Researcher: The target is a YcxB-like protein domain-containing protein from Streptomonospora.

Target sequence: MAWSAQEDGRQYEDAYRLQEIVGRRWLVMWGPASRRFWGFHRGPVLMAPLAAPTAPQLRDAITEAERWLPPSPH

Starting nanobody, numbered sequentially: QVQLVESGGALVQPGGSLRLSCAASGFTYIPIAARWYRQAPGKEREWVAGMAMIDGRTSYEDSVKGRFTISRDDARNTVYLQMNSLKPEDTAVYYCNVLYTTNYWGQGTQVTVSS

Modeller: All structures and binding outcomes here are predictions from a modelled interface, not measurements.

Researcher: Would Asp55Glu bind more weakly or more strongly than the starting design, our reference?

Modeller: Probably neither, so the reference stays. In the binder's CDR2, Asp55 rests against target Pro70, while the longer glutamate only grazes Pro70 and Pro71. Binder Arg57 trades hydrogen bonds with the backbone of target Trp68 and Leu69 for one with that of Arg67.

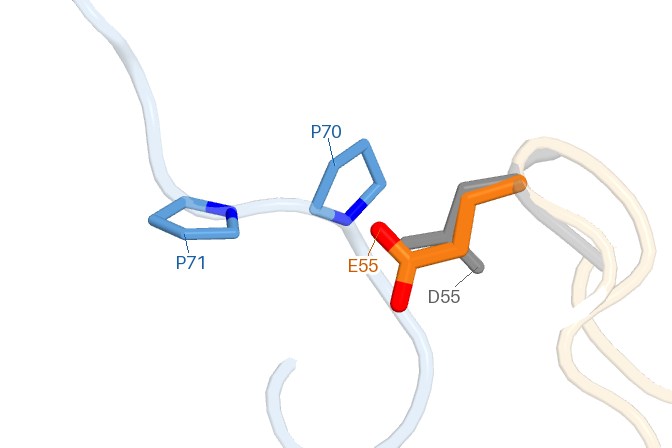
Asp55Glu beside target Pro70 and Pro71, with the old side chain gray, the new one orange and target residues blue. Only one of the repeated predictions is pictured each time, with dashes for its possible hydrogen bonds; the text goes by what most predictions agree on, which may be fewer bonds.

Researcher: Tell me whether Ala52Tyr, Ile54Gln and Asp55Lys together affect binding.

Modeller: They seem to: predicted binding weakens sharply, and we discard them. In CDR2, Ala52 touches target Trp68, while Ile54 and Asp55 meet Pro70. The variant has no reliable placement, and the blame cannot be divided.

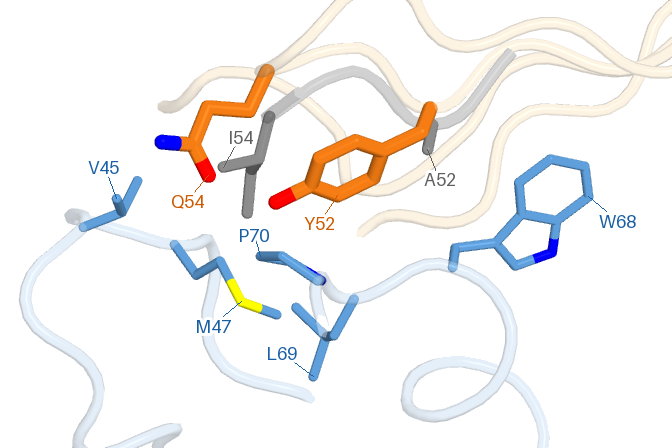
Ala52Tyr and Ile54Gln near target Met47, Trp68 and Pro70.

Researcher: Imagine a binder differing from the reference only by Ile32Arg. How would its affinity compare?

Modeller: Lower, by prediction, so isoleucine stays. This CDR1 residue sits among target Met47, Leu50, Ala65, Trp68 and Leu69. Arginine gains a hydrogen bond to the Ala48 backbone but loses Trp68 and Leu69, and binder Arg57 and Leu99 each lose a contact. A long, charged side chain probably suits this nonpolar patch poorly.

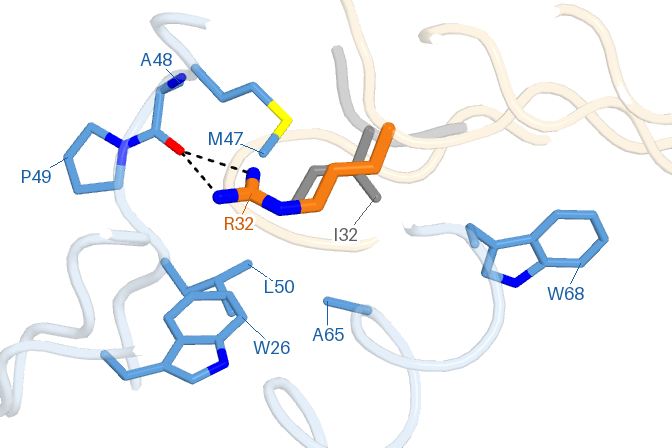
Ile32Arg among target Met47, Ala48, Leu50, Ala65 and Trp68.

Researcher: Do Ala33Phe, Ala52Pro and Tyr100Ala leave affinity intact?

Modeller: No, predicted affinity drops steeply, and we keep none. Both binder alanines lie against target Trp68, and Tyr100 in CDR3 covers target Ala48. Added bulk, a constrained backbone or the lost ring could each matter, but the variant's position is too uncertain to tell.

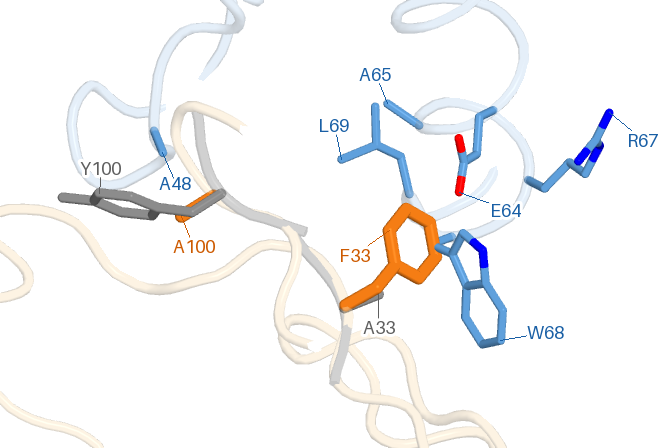
Ala33Phe and Tyr100Ala laid onto the reference pose, near target Ala48 and Trp68.

Researcher: Would Ile32Leu with Asp55Asn and Thr101Val bind more weakly or more strongly?

Modeller: Much more weakly, most likely, so the reference holds. These mutations alter the residues facing the target's nonpolar patch and Pro70, plus CDR3's Thr101, whose backbone hydrogen-bonds to that of target Ala51. Each looks conservative, yet together they leave no trustworthy pose to explain the loss.

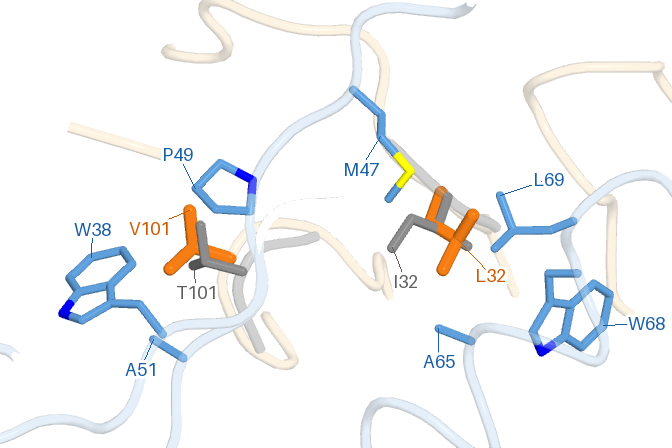
Ile32Leu and Thr101Val near target Met47, Ala51, Trp68 and Leu69.

Researcher: Does Gly50Ile affect binding?

Modeller: It seems to: modelled binding weakens greatly, and glycine stays. In CDR2, Gly50 just brushes target Trp68. Isoleucine presses against that ring, but binder Arg35 loses its own contact with it. The branched side chain may be crowding an existing fit.

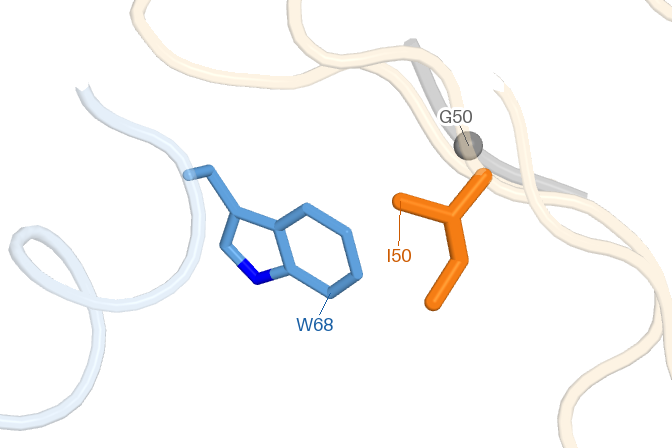
Gly50Ile beside target Trp68.

Researcher: How would affinity compare with Ser59His as the only difference?

Modeller: It is predicted to be comparable, so we keep serine. Histidine at this CDR2 position turns a glancing touch on target Trp68 into real packing, but an added contact need not bring a gain.

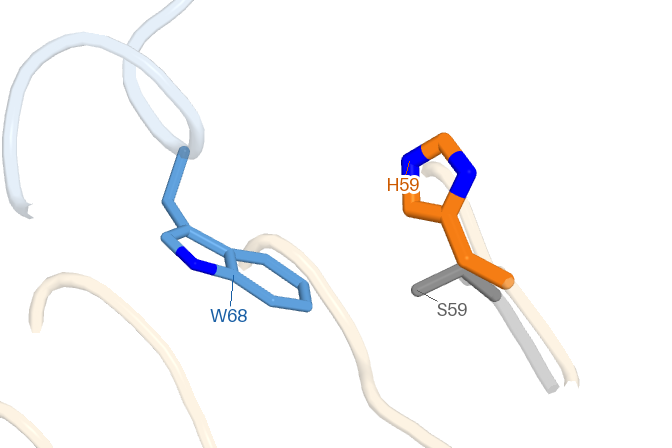
Ser59His beside target Trp68.

Researcher: Does Ala33Leu leave affinity intact?

Modeller: No, expected affinity falls sharply, and alanine stays. Its methyl group in CDR1 lies against target Trp68, whereas the leucine variant finds no dependable pose. Together with the earlier step containing phenylalanine, this suggests there is little room here.

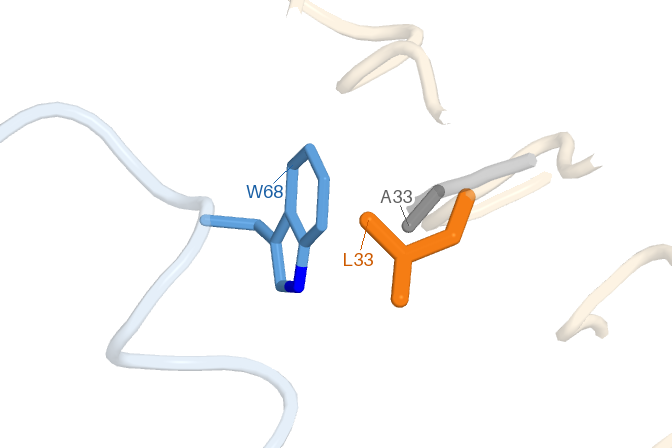
Ala33Leu beside target Trp68.

Researcher: Would Tyr100Leu bind more weakly or more strongly than the reference?

Modeller: More weakly, most likely, so it is set aside. Both side chains rest on target Ala48 from CDR3, so the contacts do not explain the difference.

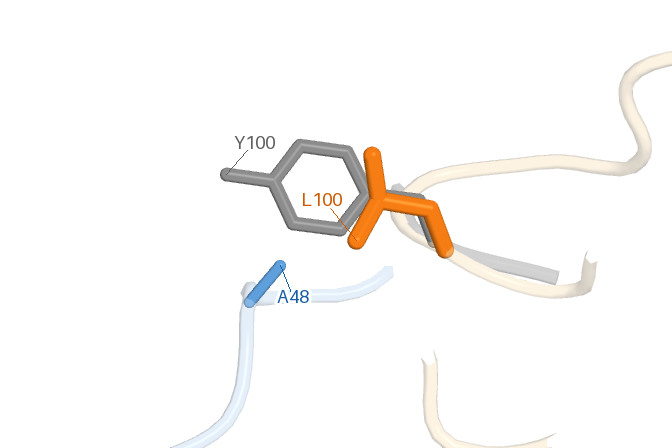
Tyr100Leu beside target Ala48.

Researcher: Tell me whether Ile32Val affects binding.

Modeller: It doesn't appear to in the predictions, and the reference stands. Valine loses target Leu50 but keeps Met47, Ala65, Trp68 and Leu69. Unlike arginine, it preserves isoleucine's nonpolar, branched character, which may be what matters.

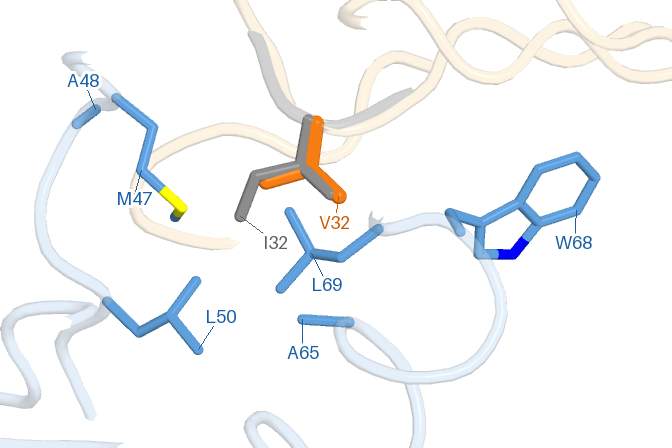
Ile32Val among target Met47, Leu50, Ala65, Trp68 and Leu69.

Researcher: Imagine only Leu99Lys differs. How would affinity compare?

Modeller: Far lower, by prediction, so we discard it. From CDR3, Leu99 lies against Glu64 and Ala65 on the target's helix. Lysine might seem a partner for that glutamate, but no convincing pose emerges. Burying a charge here may cost too much.

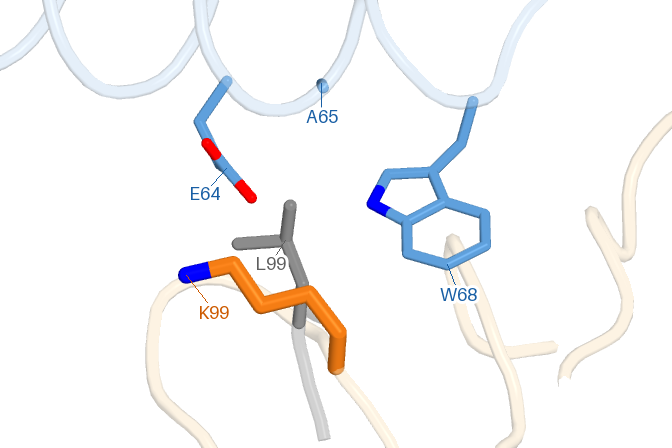
Leu99Lys near target Glu64, Ala65 and Trp68.

Researcher: Do Tyr29Leu, Gly50Lys and Asp55Tyr leave affinity intact?

Modeller: No, computed affinity drops steeply, and none is kept. CDR1's Tyr29 covers the target loop at Leu46, Met47 and Ala48. This variant removes that ring and enlarges residues beside target Trp68 and Pro70. It cannot be placed with confidence, and no single cause can be isolated.

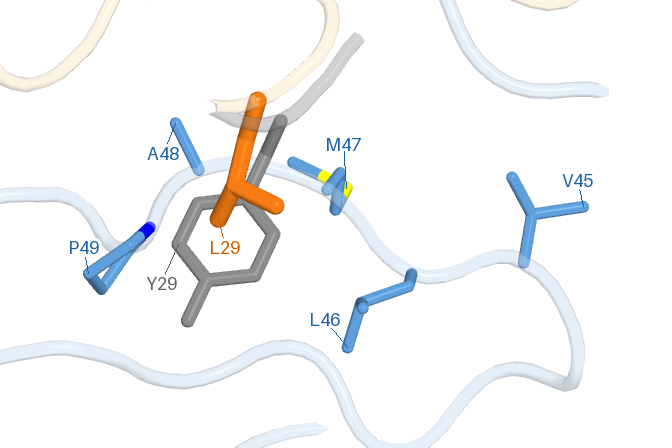
Tyr29Leu beside target Leu46, Met47 and Ala48.

Researcher: Would Tyr29Lys with Ile30Gln and Arg57Asn bind more weakly or more strongly?

Modeller: More weakly, most likely, leaving the reference unchanged. Binder Lys29 keeps only Ala48 of the target loop, and Asn57 loses arginine's hydrogen bonds to the target backbone. Binder position 30, previously just skimming the loop, gains a backbone hydrogen bond with Ala48, apparently too little to compensate.

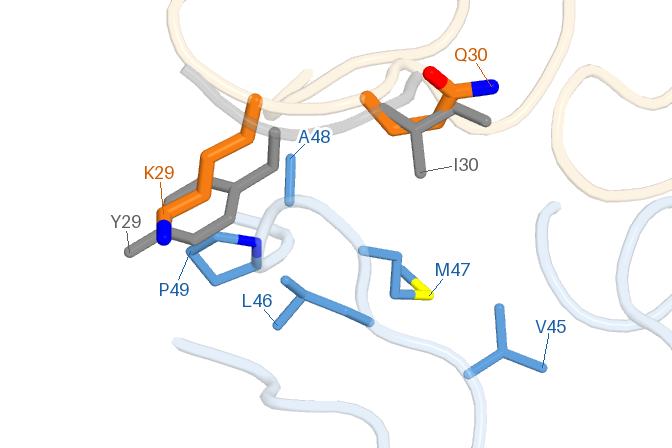
Tyr29Lys and Ile30Gln along target Leu46, Met47 and Ala48.

Researcher: Does Tyr100Trp affect binding?

Modeller: It seems to: predicted binding weakens, so tyrosine stays. Tryptophan still meets target Ala48, and again the contacts offer no explanation. Since leucine also falls short, tyrosine's particular shape or hydroxyl may matter.

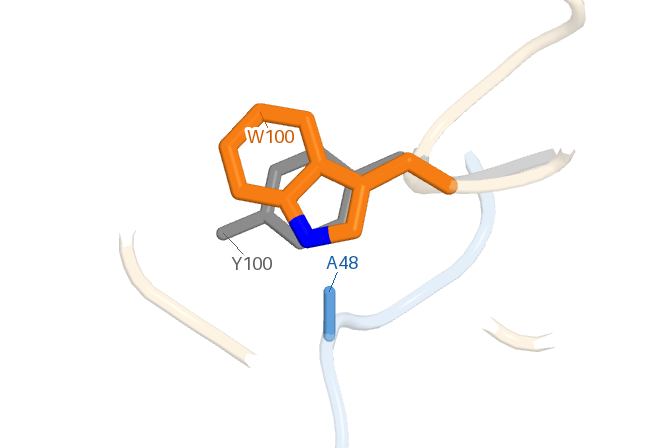
Tyr100Trp beside target Ala48.

Researcher: How would affinity compare with Arg35Gln, Gly50Asp and Thr101Leu together?

Modeller: It is expected to be lower, so we keep none. In CDR1, Gln35 still touches target Trp68 but loses arginine's salt bridge to Glu64. Binder Asp50 also meets Trp68. Leu101 leans on target Pro49, the backbone bond to Ala51 disappears, and binder Leu99 leaves target Ala65. The lost polar links are plausible causes, though neither is tested alone.

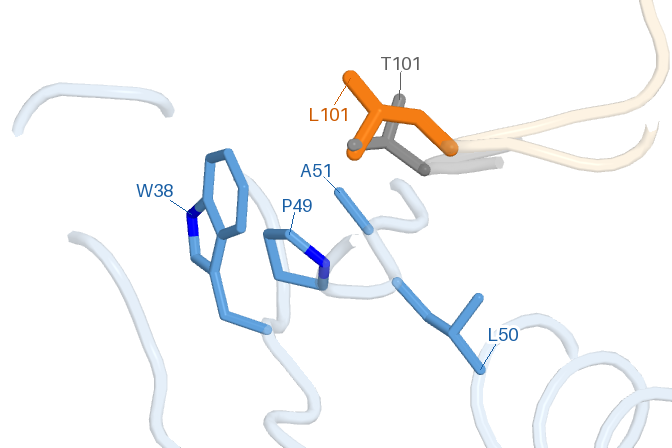
Thr101Leu near target Pro49, Leu50 and Ala51.

Researcher: Do Tyr29Phe, Ile54Tyr and Asn103Leu leave affinity intact?

Modeller: Predicted affinity actually increases, and this variant becomes the reference. Binder Phe29 keeps target Leu46, Met47 and Ala48 without the hydroxyl. Tyr54 retains isoleucine's contact with target Pro70 and also reaches Val45 and Met47. In CDR3, Leu103 gives up asparagine's faint touch on target Glu64. The wider nonpolar coverage from Tyr54 is a plausible explanation, but the three mutations share the credit.

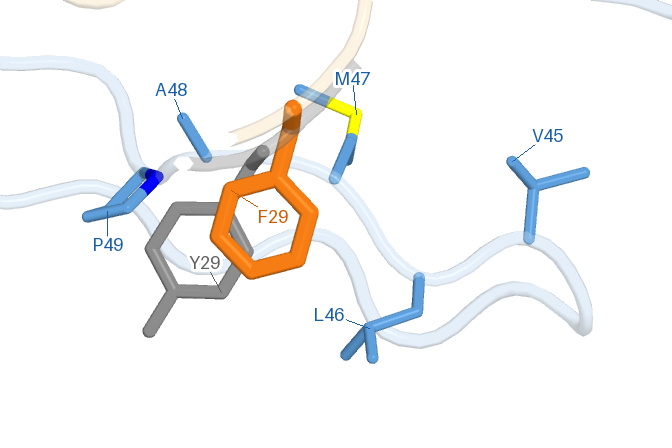
Tyr29Phe beside target Leu46, Met47 and Ala48.

Researcher: Would Leu99Met bind more weakly or more strongly than this reference?

Modeller: More strongly, most likely, and it joins the reference. Methionine keeps leucine's contacts with target Glu64 and Ala65 and adds Trp68. It is flexible like lysine but uncharged, which probably lets it settle against the ring without the cost of burying a charge.

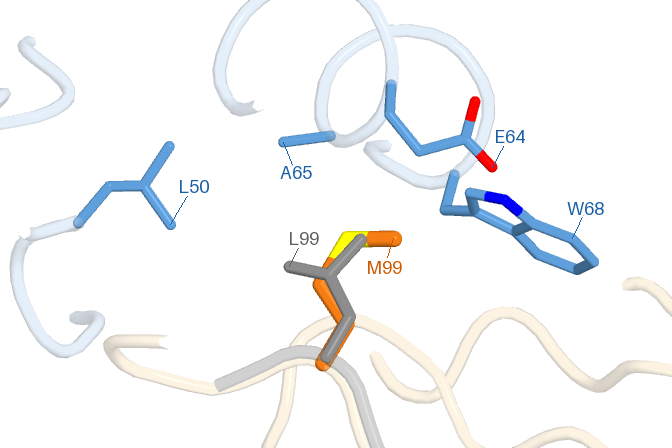
Leu99Met near target Glu64, Ala65 and Trp68.

Researcher: Tell me whether Ala52Asp, Arg57Tyr and Thr101Tyr affect binding.

Modeller: They seem to: modelled binding weakens greatly, so they are discarded. They put a charge beside target Trp68, remove the arginine that bonds to the target backbone, and add bulk near target Ala51. With no credible pose, their effects cannot be separated.

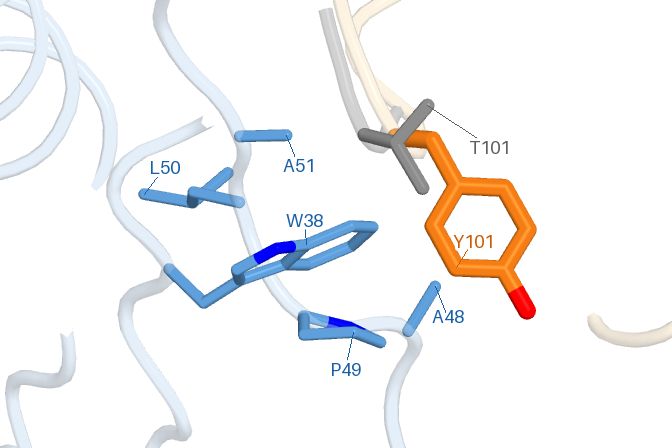
Thr101Tyr laid onto the reference pose, near target Pro49, Leu50 and Ala51.

Researcher: Which design comes out best overall?

Modeller: The one carrying Tyr29Phe, Ile54Tyr, Leu99Met and Asn103Leu. It is predicted to bind better than the start, with moderate confidence in its interface, where binder Tyr54 also hydrogen-bonds to the backbone of target Leu46.

Final sequence: QVQLVESGGALVQPGGSLRLSCAASGFTFIPIAARWYRQAPGKEREWVAGMAMYDGRTSYEDSVKGRFTISRDDARNTVYLQMNSLKPEDTAVYYCNVMYTTLYWGQGTQVTVSS

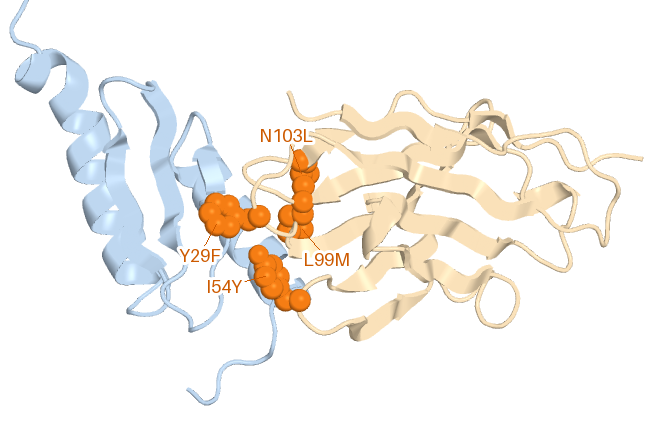
The whole final complex, with the target pale blue, the binder pale orange and side chains that differ from the start as orange spheres.

Researcher: What does this target want from a binder?

Modeller: The predictions favor a close, largely nonpolar fit around target Trp68 and the loop from Val45 to Ala48. On the binder, that means isoleucine or valine at 32, methionine at 99 and tyrosine at 100. Small residues are favored beside Trp68 at 33 and 50, and perhaps at 52, which only changes in combinations. Aromatic rings at 29 and 54 appear to suit the loop, though that evidence also comes from combined mutations.

They also favor keeping the polar links: binder Arg35 to target Glu64, binder Arg57 to the backbone of target Trp68 and Leu69, and the backbone bond between binder Thr101 and target Ala51. Binder positions 55 and 59 tolerate glutamate and histidine, respectively, without gain. The predictions argue against positive charge at 32 or 99, bulk at 33 or 50, and leucine or tryptophan at 100.